# Mutating a minibinder against UDP-2,3-diacylglucosamine hydrolase

The starting design is a 63-residue minibinder with six β-strands, and the model cannot say with confidence where it sits on its target. That target is UDP-2,3-diacylglucosamine hydrolase from Gammaproteobacteria, an enzyme of lipid A biosynthesis, and the sequence used may cover only one domain. Every structure and every effect on binding described here is computed, not measured.

Target sequence: MATLFIADLHLCVEEPAITAGFLRFLAGEARKADALYILGDLFEAWIGDDDPNPLHRQMAAAIKAVSDSGVPCYFIHGNRDFLLGKRFARESGMTLLPEEKVLELYGRRVLIMHGDTLCTDDAGYQAFRAKVHKPWLQMLFLALPLFVRKRIAARMRANSKEANSSKSLAIMDVNQNAGSQCDGKNIRCNG

Starting binder: MIVVEINPNGVVVSSDNSEVTVEFDDKDDELDLDVTLSDDDGDFTVRLRYDKKKGLLFLEISA

Computed backbone of the complex, before any changes:
Amino acid sequence: MATLFIADLHLCVEEPAITAGFLRFLAGEARKADALYILGDLFEAWIGDDDPNPLHRQMAAAIKAVSDSGVPCYFIHGNRDFLLGKRFARESGMTLLPEEKVLELYGRRVLIMHGDTLCTDDAGYQAFRAKVHKPWLQMLFLALPLFVRKRIAARMRANSKEANSSKSLAIMDVNQNAGSQCDGKNIRCNG
Amino acid sequence: MIVVEINPNGVVVSSDNSEVTVEFDDKDDELDLDVTLSDDDGDFTVRLRYDKKKGLLFLEISA
């Protein structure tokens, strides 16, 4: 009798070992849980639920199998997959949760969240986060044809890798000014 | 993969290939527990913070 929490898998077609590990978890431990919570950054990148990437279909089916086995599955958005929407939730059987959620588990109250809101001392990241979370900007981006969205996403990944890939990962991890002890200079994303 | 389990007895953090560091701080109004799992791929931190007045357990997972 247990509730399971995972996060920050950064699934992508380039890292099949991560995908294989997740599939083993879904076929095993997850089936025995009272519930499964995915606290963000399940995918390395997400450009819309209409992306035909076969990894997305495979993961939706695998998560759906857990949900169909009687284990409710929940998702909180992260930095990389904040555009994950209702179509994928329906296909995977996941319930989308708000940015923060209070749970009552085994007589205790537990606040769950993705940790990216803790990076408040980096003005560049907070400005970027504020921009991409504006509903009208997300709606505009999703209204673009898929091939345009793919080109924009590919350009953003190339720029991040070339100029600031290490710095971007540190910025997205944790923020020391949000009441948690976190050195932005020394913080890295864990997979 | 790192998995955080909550069960009636407490919280379990598990990983196959991580070095585990636990930091504990018992303050007047809260208990702070940071579990850092470190390996060649980097650090992964689970923060548990218990607010003694509100009876609320904070669970934060960051990479």

Each candidate carries one mutation in the binder and is compared with the parent, the best design up to that point.

## 1. Leu37Ile

Leu37Ile, in the binder's fourth strand, is predicted to be neutral. The mutation moves a branch in the side chain while preserving its size and hydrophobicity. Neither version docks reliably, so there are no contacts to compare, and the starting design remains the parent.

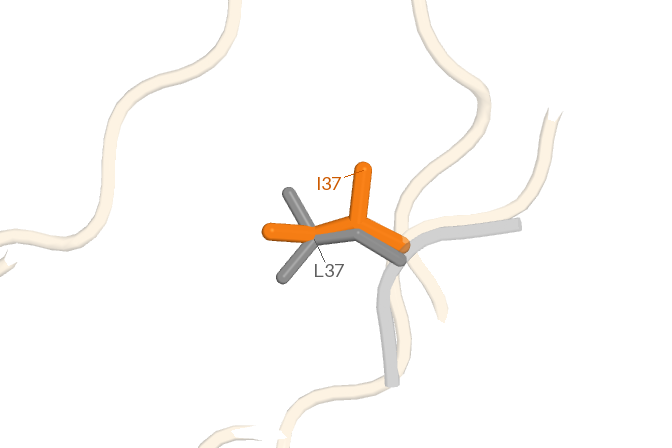
Leu37Ile has no target residue near enough to draw; close-ups show the old side chain in gray, the new one in orange and target residues in blue. Here and below, any dashes link polar atoms that lie close in one sampled model; a bond that most other predictions lack is treated as absent in the text.

## 2. Val4Gln

With Val4Gln, in the first strand, the candidate ranks about level with the parent. A small hydrophobic side chain gives way to a longer polar amide, but the binder's placement stays uncertain. Val4 is retained.

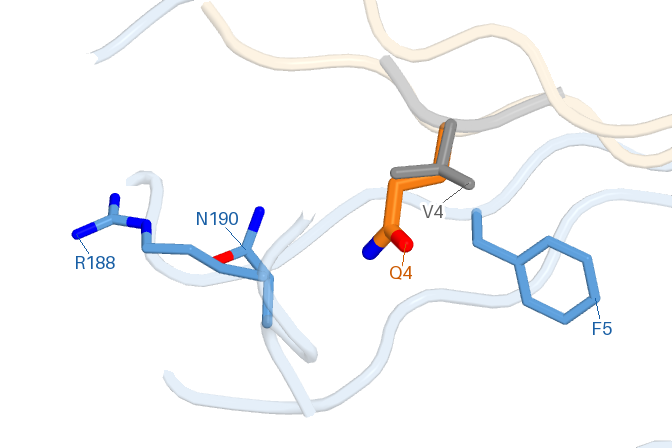
Val4Gln with the target's Phe5, Arg188 and Asn190.

## 3. Ile61Val

Ile61Val makes no appreciable difference in silico. It removes one carbon from a hydrophobic side chain in the sixth strand, keeping the β-branching that suits a sheet. The complex is poorly defined with either residue, and the parent stands.

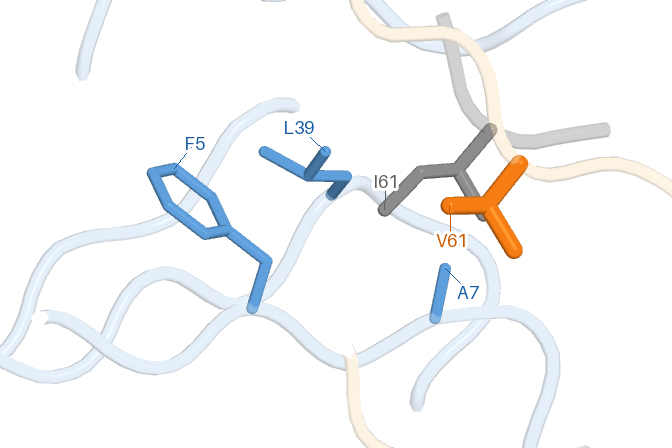
Ile61Val with the target's Phe5, Ala7 and Leu39.

## 4. Glu5Asp

Glu5Asp is predicted to be deleterious. This first-strand position keeps its negative charge on a shorter side chain. Without a dependable pose for either design, contacts cannot explain the decline, although aspartate's lower preference for β-strands may contribute. Glu5 stays.

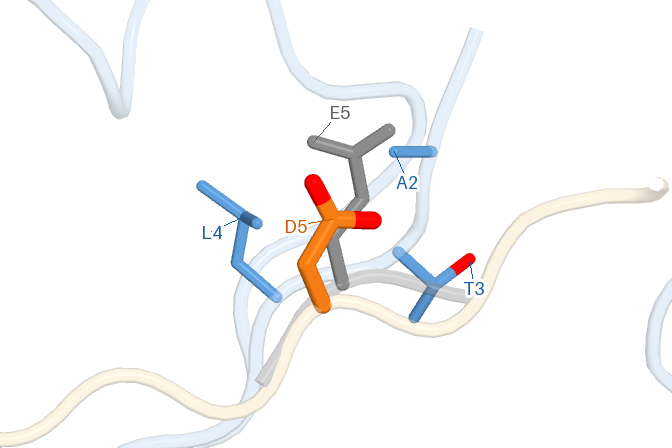
Glu5Asp with the target's Ala2, Thr3 and Leu4.

## 5. Asp43Ser

The Asp43Ser candidate performs much like the parent in silico. Replacing a carboxylate with a small hydroxyl removes a negative charge from the fifth strand, yet still yields no well-defined docking. The mutation is not kept.

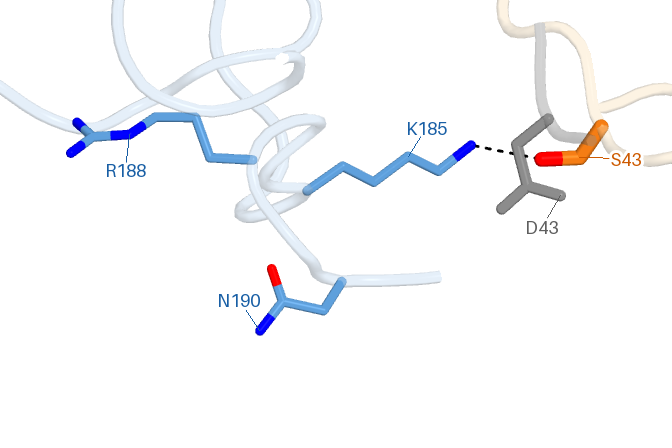
Asp43Ser with the target's Lys185, Arg188 and Asn190.

## 6. Arg47Ser

For Arg47Ser, the predicted effect is neutral. The fifth strand loses a long, positively charged side chain, and the binder's position on the target remains unresolved. The starting design continues as the parent.

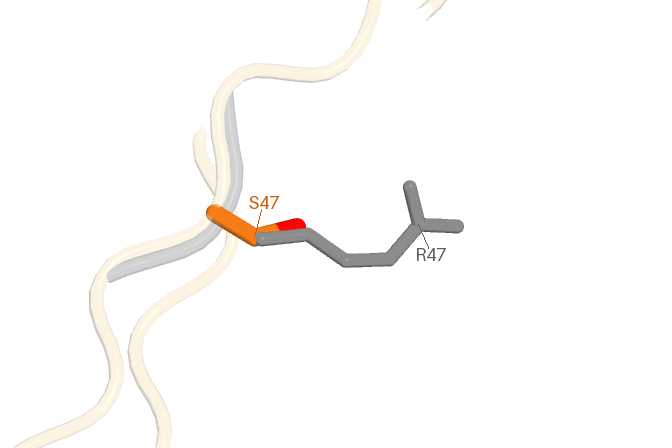
Arg47Ser, with the old binder superimposed on the new pose and no target residue within drawing range.

## 7. Phe44Tyr

Phe44Tyr ranks higher and becomes the parent. The mutation adds a hydroxyl to an aromatic ring in the fifth strand, and the binder now takes up a pose that can be interpreted. Tyr44 itself makes no persistent contact with the target, so no direct interaction accounts for the gain. An indirect effect on the binder's conformation is possible.

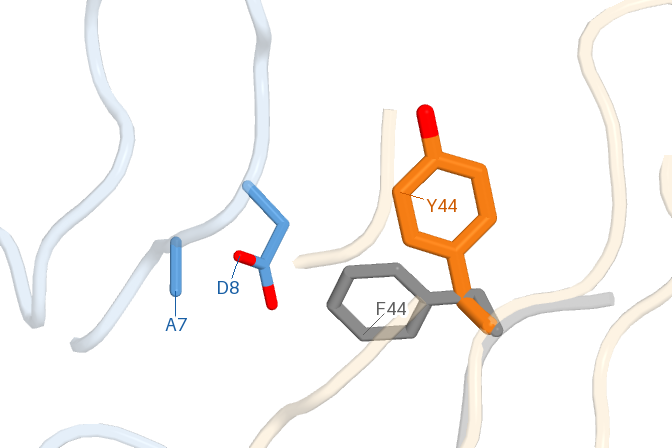
Phe44Tyr with the target's Ala7 and Asp8, the old binder superimposed on the new pose.

## 8. Val4Trp

Val4Trp is expected to bind about as well as the parent. Val4 forms a main-chain hydrogen bond with the main chain of the target's Phe5. Tryptophan keeps that bond and also rests against Phe5, in a different overall pose, but the extra contact brings no net benefit. With glutamine also neutral, albeit in a design that docked uncertainly, side-chain identity seems to matter little here. Val4 stays.

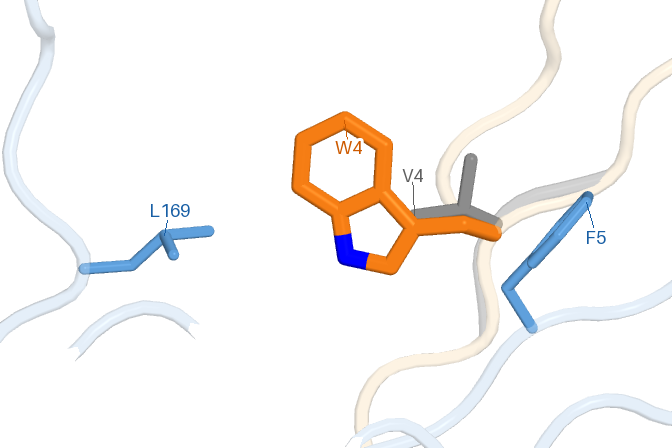
Val4Trp with the target's Phe5 and Leu169.

## 9. Asn7Asp

The Asn7Asp candidate underperforms in silico and is discarded. In the parent, this first-strand asparagine lies against the target's Ala2. Aspartate has nearly the same shape, yet the pose becomes unreliable. A plausible reason is that a charge is less welcome than a neutral amide beside a small nonpolar residue.

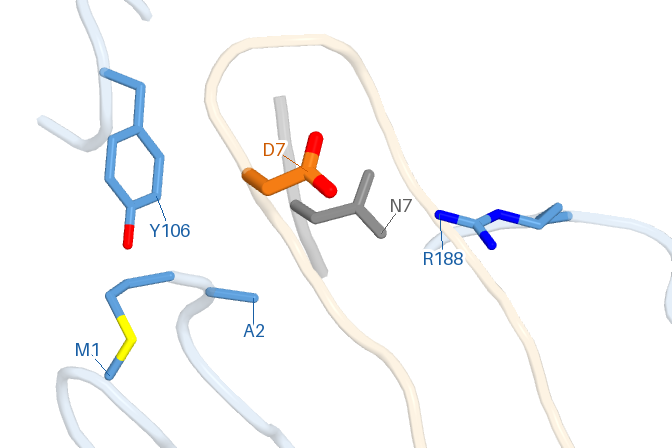
Asn7Asp with the target's Met1, Ala2, Tyr106 and Arg188.

## 10. Val3Asp

Val3Asp is predicted to destabilize the complex severely. Val3, in the first strand, nestles against the target's Ile6, on a strand, and Phe25, on a helix. With aspartate, the model no longer places the binder confidently. Burying a carboxylate between hydrophobic side chains would cost its hydration with nothing in return, which probably explains the large drop. Val3 is retained.

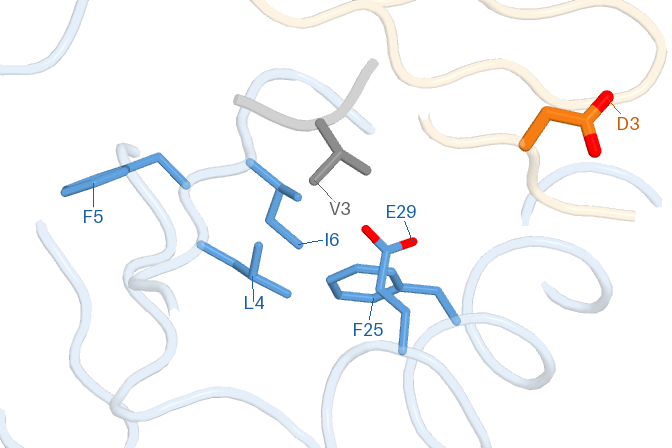
Val3Asp, overlaid on the parent's pose, with the target's Leu4, Phe5, Ile6, Phe25 and Glu29.

## 11. Pro8Glu

Pro8Glu leaves the ranking essentially unchanged. Pro8, in the loop after the first strand, leans on the target's Tyr106 and hydrogen-bonds through its backbone to the target's Arg108. Glutamate keeps the hydrogen bond but loses the Tyr106 contact as the pose shifts. No salt bridge to the arginine appears, and the parent is unchanged.

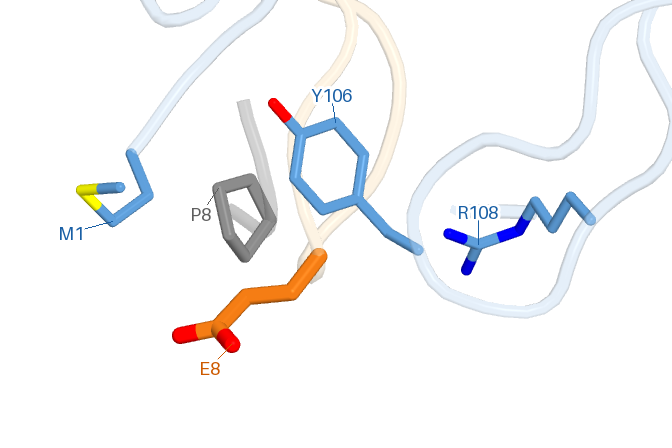
Pro8Glu with the target's Met1, Tyr106 and Arg108.

## 12. Pro8Lys

Pro8Lys is predicted to be beneficial and joins Tyr44 in the new parent. The pose shifts, and lysine only grazes the target's Tyr106 and Arg108, giving up proline's closer packing and its hydrogen bond. These contacts do not explain the gain. Nor does charge pairing with Arg108, which would favor glutamate, or the removal of proline alone, since glutamate was neutral.

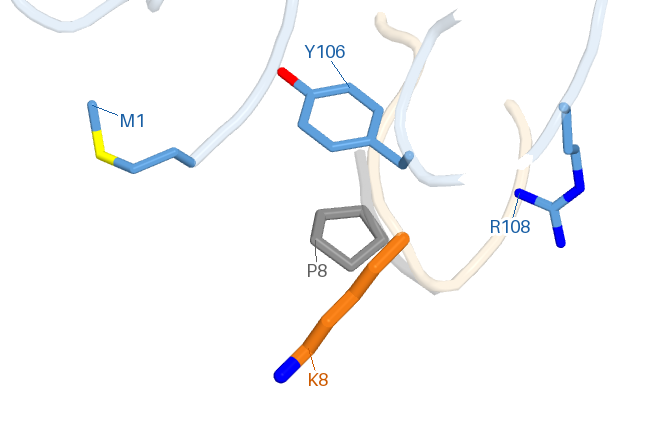
Pro8Lys with the target's Met1, Tyr106 and Arg108.

## 13. Gly10Gln

With Gly10Gln, the design is expected to be a weaker binder. Gly10, in the second strand, just brushes the target's Arg108, and the glutamine version has no trustworthy pose. There may be little room for a side chain here, or the binder may need glycine's backbone freedom. Gly10 stays.

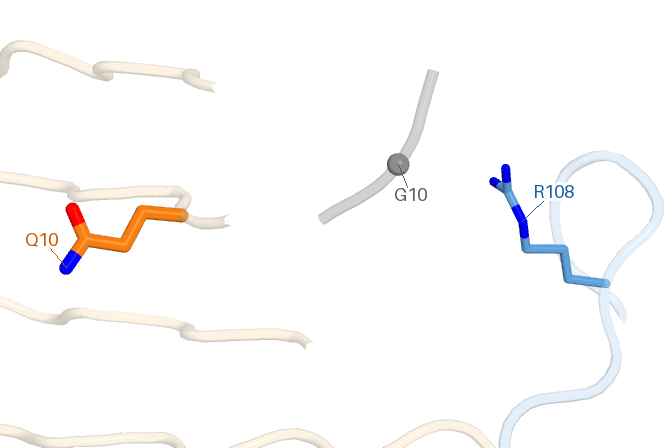
Gly10Gln, overlaid on the parent's pose, with the target's Arg108.

## 14. Lys54Tyr

Lys54Tyr ranks far lower and is dropped. Lys54, in the loop before the sixth strand, makes a backbone hydrogen bond to the target's Arg109. With tyrosine, the docking becomes uncertain. Tyrosine could in principle make the same bond, so the loss may reflect a bulky ring disturbing the loop, or the missing positive charge.

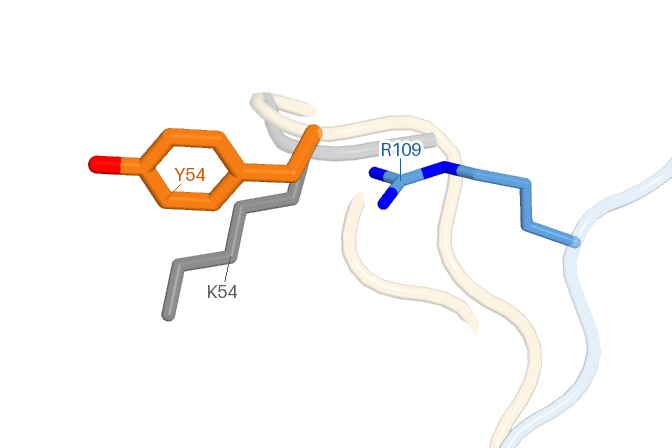
Lys54Tyr, overlaid on the parent's pose, with the target's Arg109.

## 15. Leu59Phe

In silico, Leu59Phe underperforms the parent. Leu59, in the sixth strand, fits against the target's Phe5 and Ile112, while its main chain hydrogen-bonds to that of the target's Leu111. Phenylalanine is also hydrophobic, but the defined pose is lost. Its larger, rigid ring probably fits poorly where the strands must lie close together. Leu59 is retained.

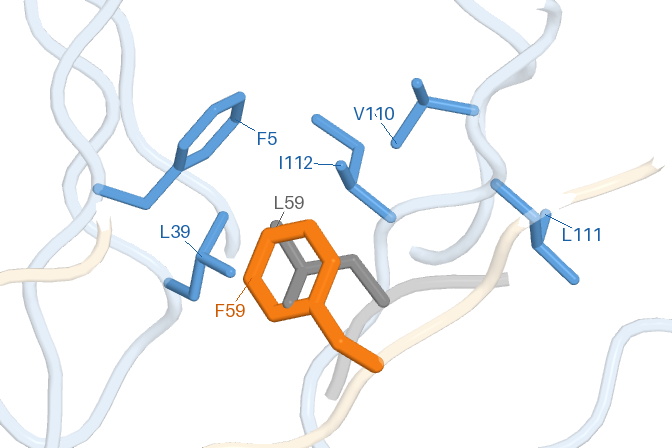
Leu59Phe with the target's Phe5, Leu39, Val110, Leu111 and Ile112.

## 16. Ser14Tyr

Ser14Tyr is predicted to stabilize the complex and is carried forward with Lys8 and Tyr44. Neither residue at this second-strand position makes lasting contact with the target. Elsewhere, a close approach between two negative charges, the binder's Glu5 and the target's Glu29, disappears. Relief of that repulsion may contribute, as may tyrosine's good fit to β-structure.

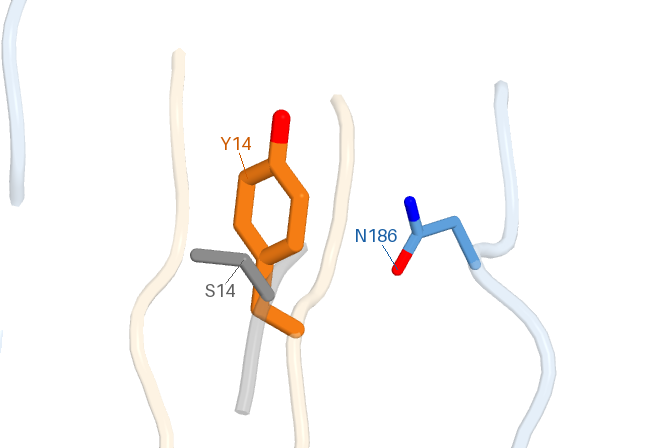
Ser14Tyr with the target's Asn186.

## 17. Glu23Pro

The Glu23Pro candidate is expected to be a much stronger binder, and it becomes the parent. Position 23, in the third strand, has no sustained target contact before or after, but the pose shifts. The binder's Phe24 now meets the target's Arg108, and its Leu33 reaches the target's Ile187. The binder's Leu56 also trades the target's Val110 for Val102. Proline restricts the backbone and may reshape the end of this strand, bringing those hydrophobic side chains to bear.

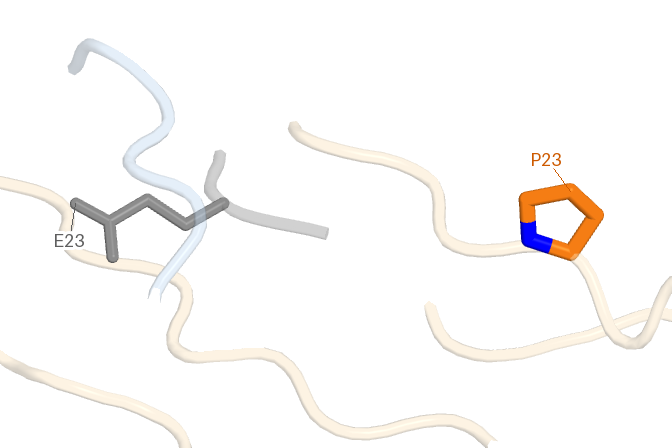
Glu23Pro, with the old binder superimposed on the new pose and no target residue close enough to show.

## The resulting design

The best design is Pro8Lys + Ser14Tyr + Glu23Pro + Phe44Tyr. It ranks far higher than the starting design, and its interface is predicted with confidence.

Final binder: MIVVEINKNGVVVYSDNSEVTVPFDDKDDELDLDVTLSDDDGDYTVRLRYDKKKGLLFLEISA

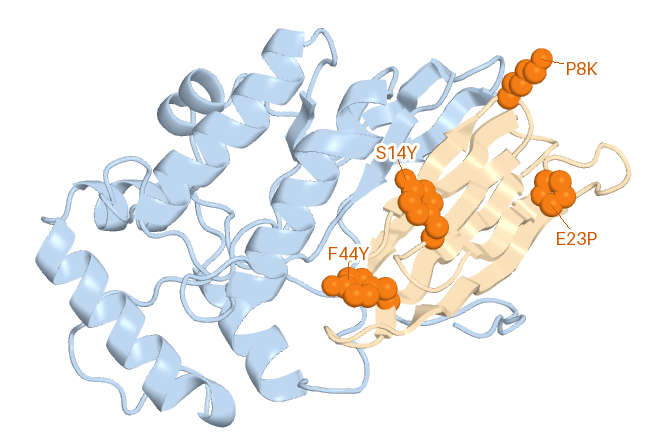
The final complex, with the target in pale blue, the binder in pale orange and the side chains that differ from the start as orange spheres.

## What the target wants from a binder

The predictions favor a binder that pairs its strands with the target's and covers the adjoining hydrophobic surface. In the first strand, the binder's Val4 and Ile6 make main-chain hydrogen bonds to the target's Phe5 and Thr3, respectively. In the sixth, its Leu57, Leu59 and Ile61 do likewise with the target's Arg109, Leu111 and Gly115. The binder's terminal Ala63 adds backbone bonds to the target's Asp8 and Thr117.

Nonpolar side chains supply much of the packing. The binder's Met1 and Val3 cover the target's Ile6 and Phe25, while its Ile6, Leu59 and Ile61 gather around the target's Phe5. The binder's Leu56 and Phe58 lie against the target's Leu111, and its Phe24 and Leu33 extend the interface to the target's Arg108 and Ile187.

Among the binder residues tested, the predictions favor a small hydrophobic side chain at position 3, a neutral amide at 7, glycine at 10, lysine at 54 and leucine at 59, while position 4 appears tolerant. They disfavor aspartate at 3, 5 or 7, glutamine at 10, and the aromatic replacements at 54 and 59, with the largest penalties at 3 and 54. Finally, they favor Lys8, Tyr14, Pro23 and Tyr44, none of which touches the target firmly. These residues probably help by influencing how the binder presents the side chains that do.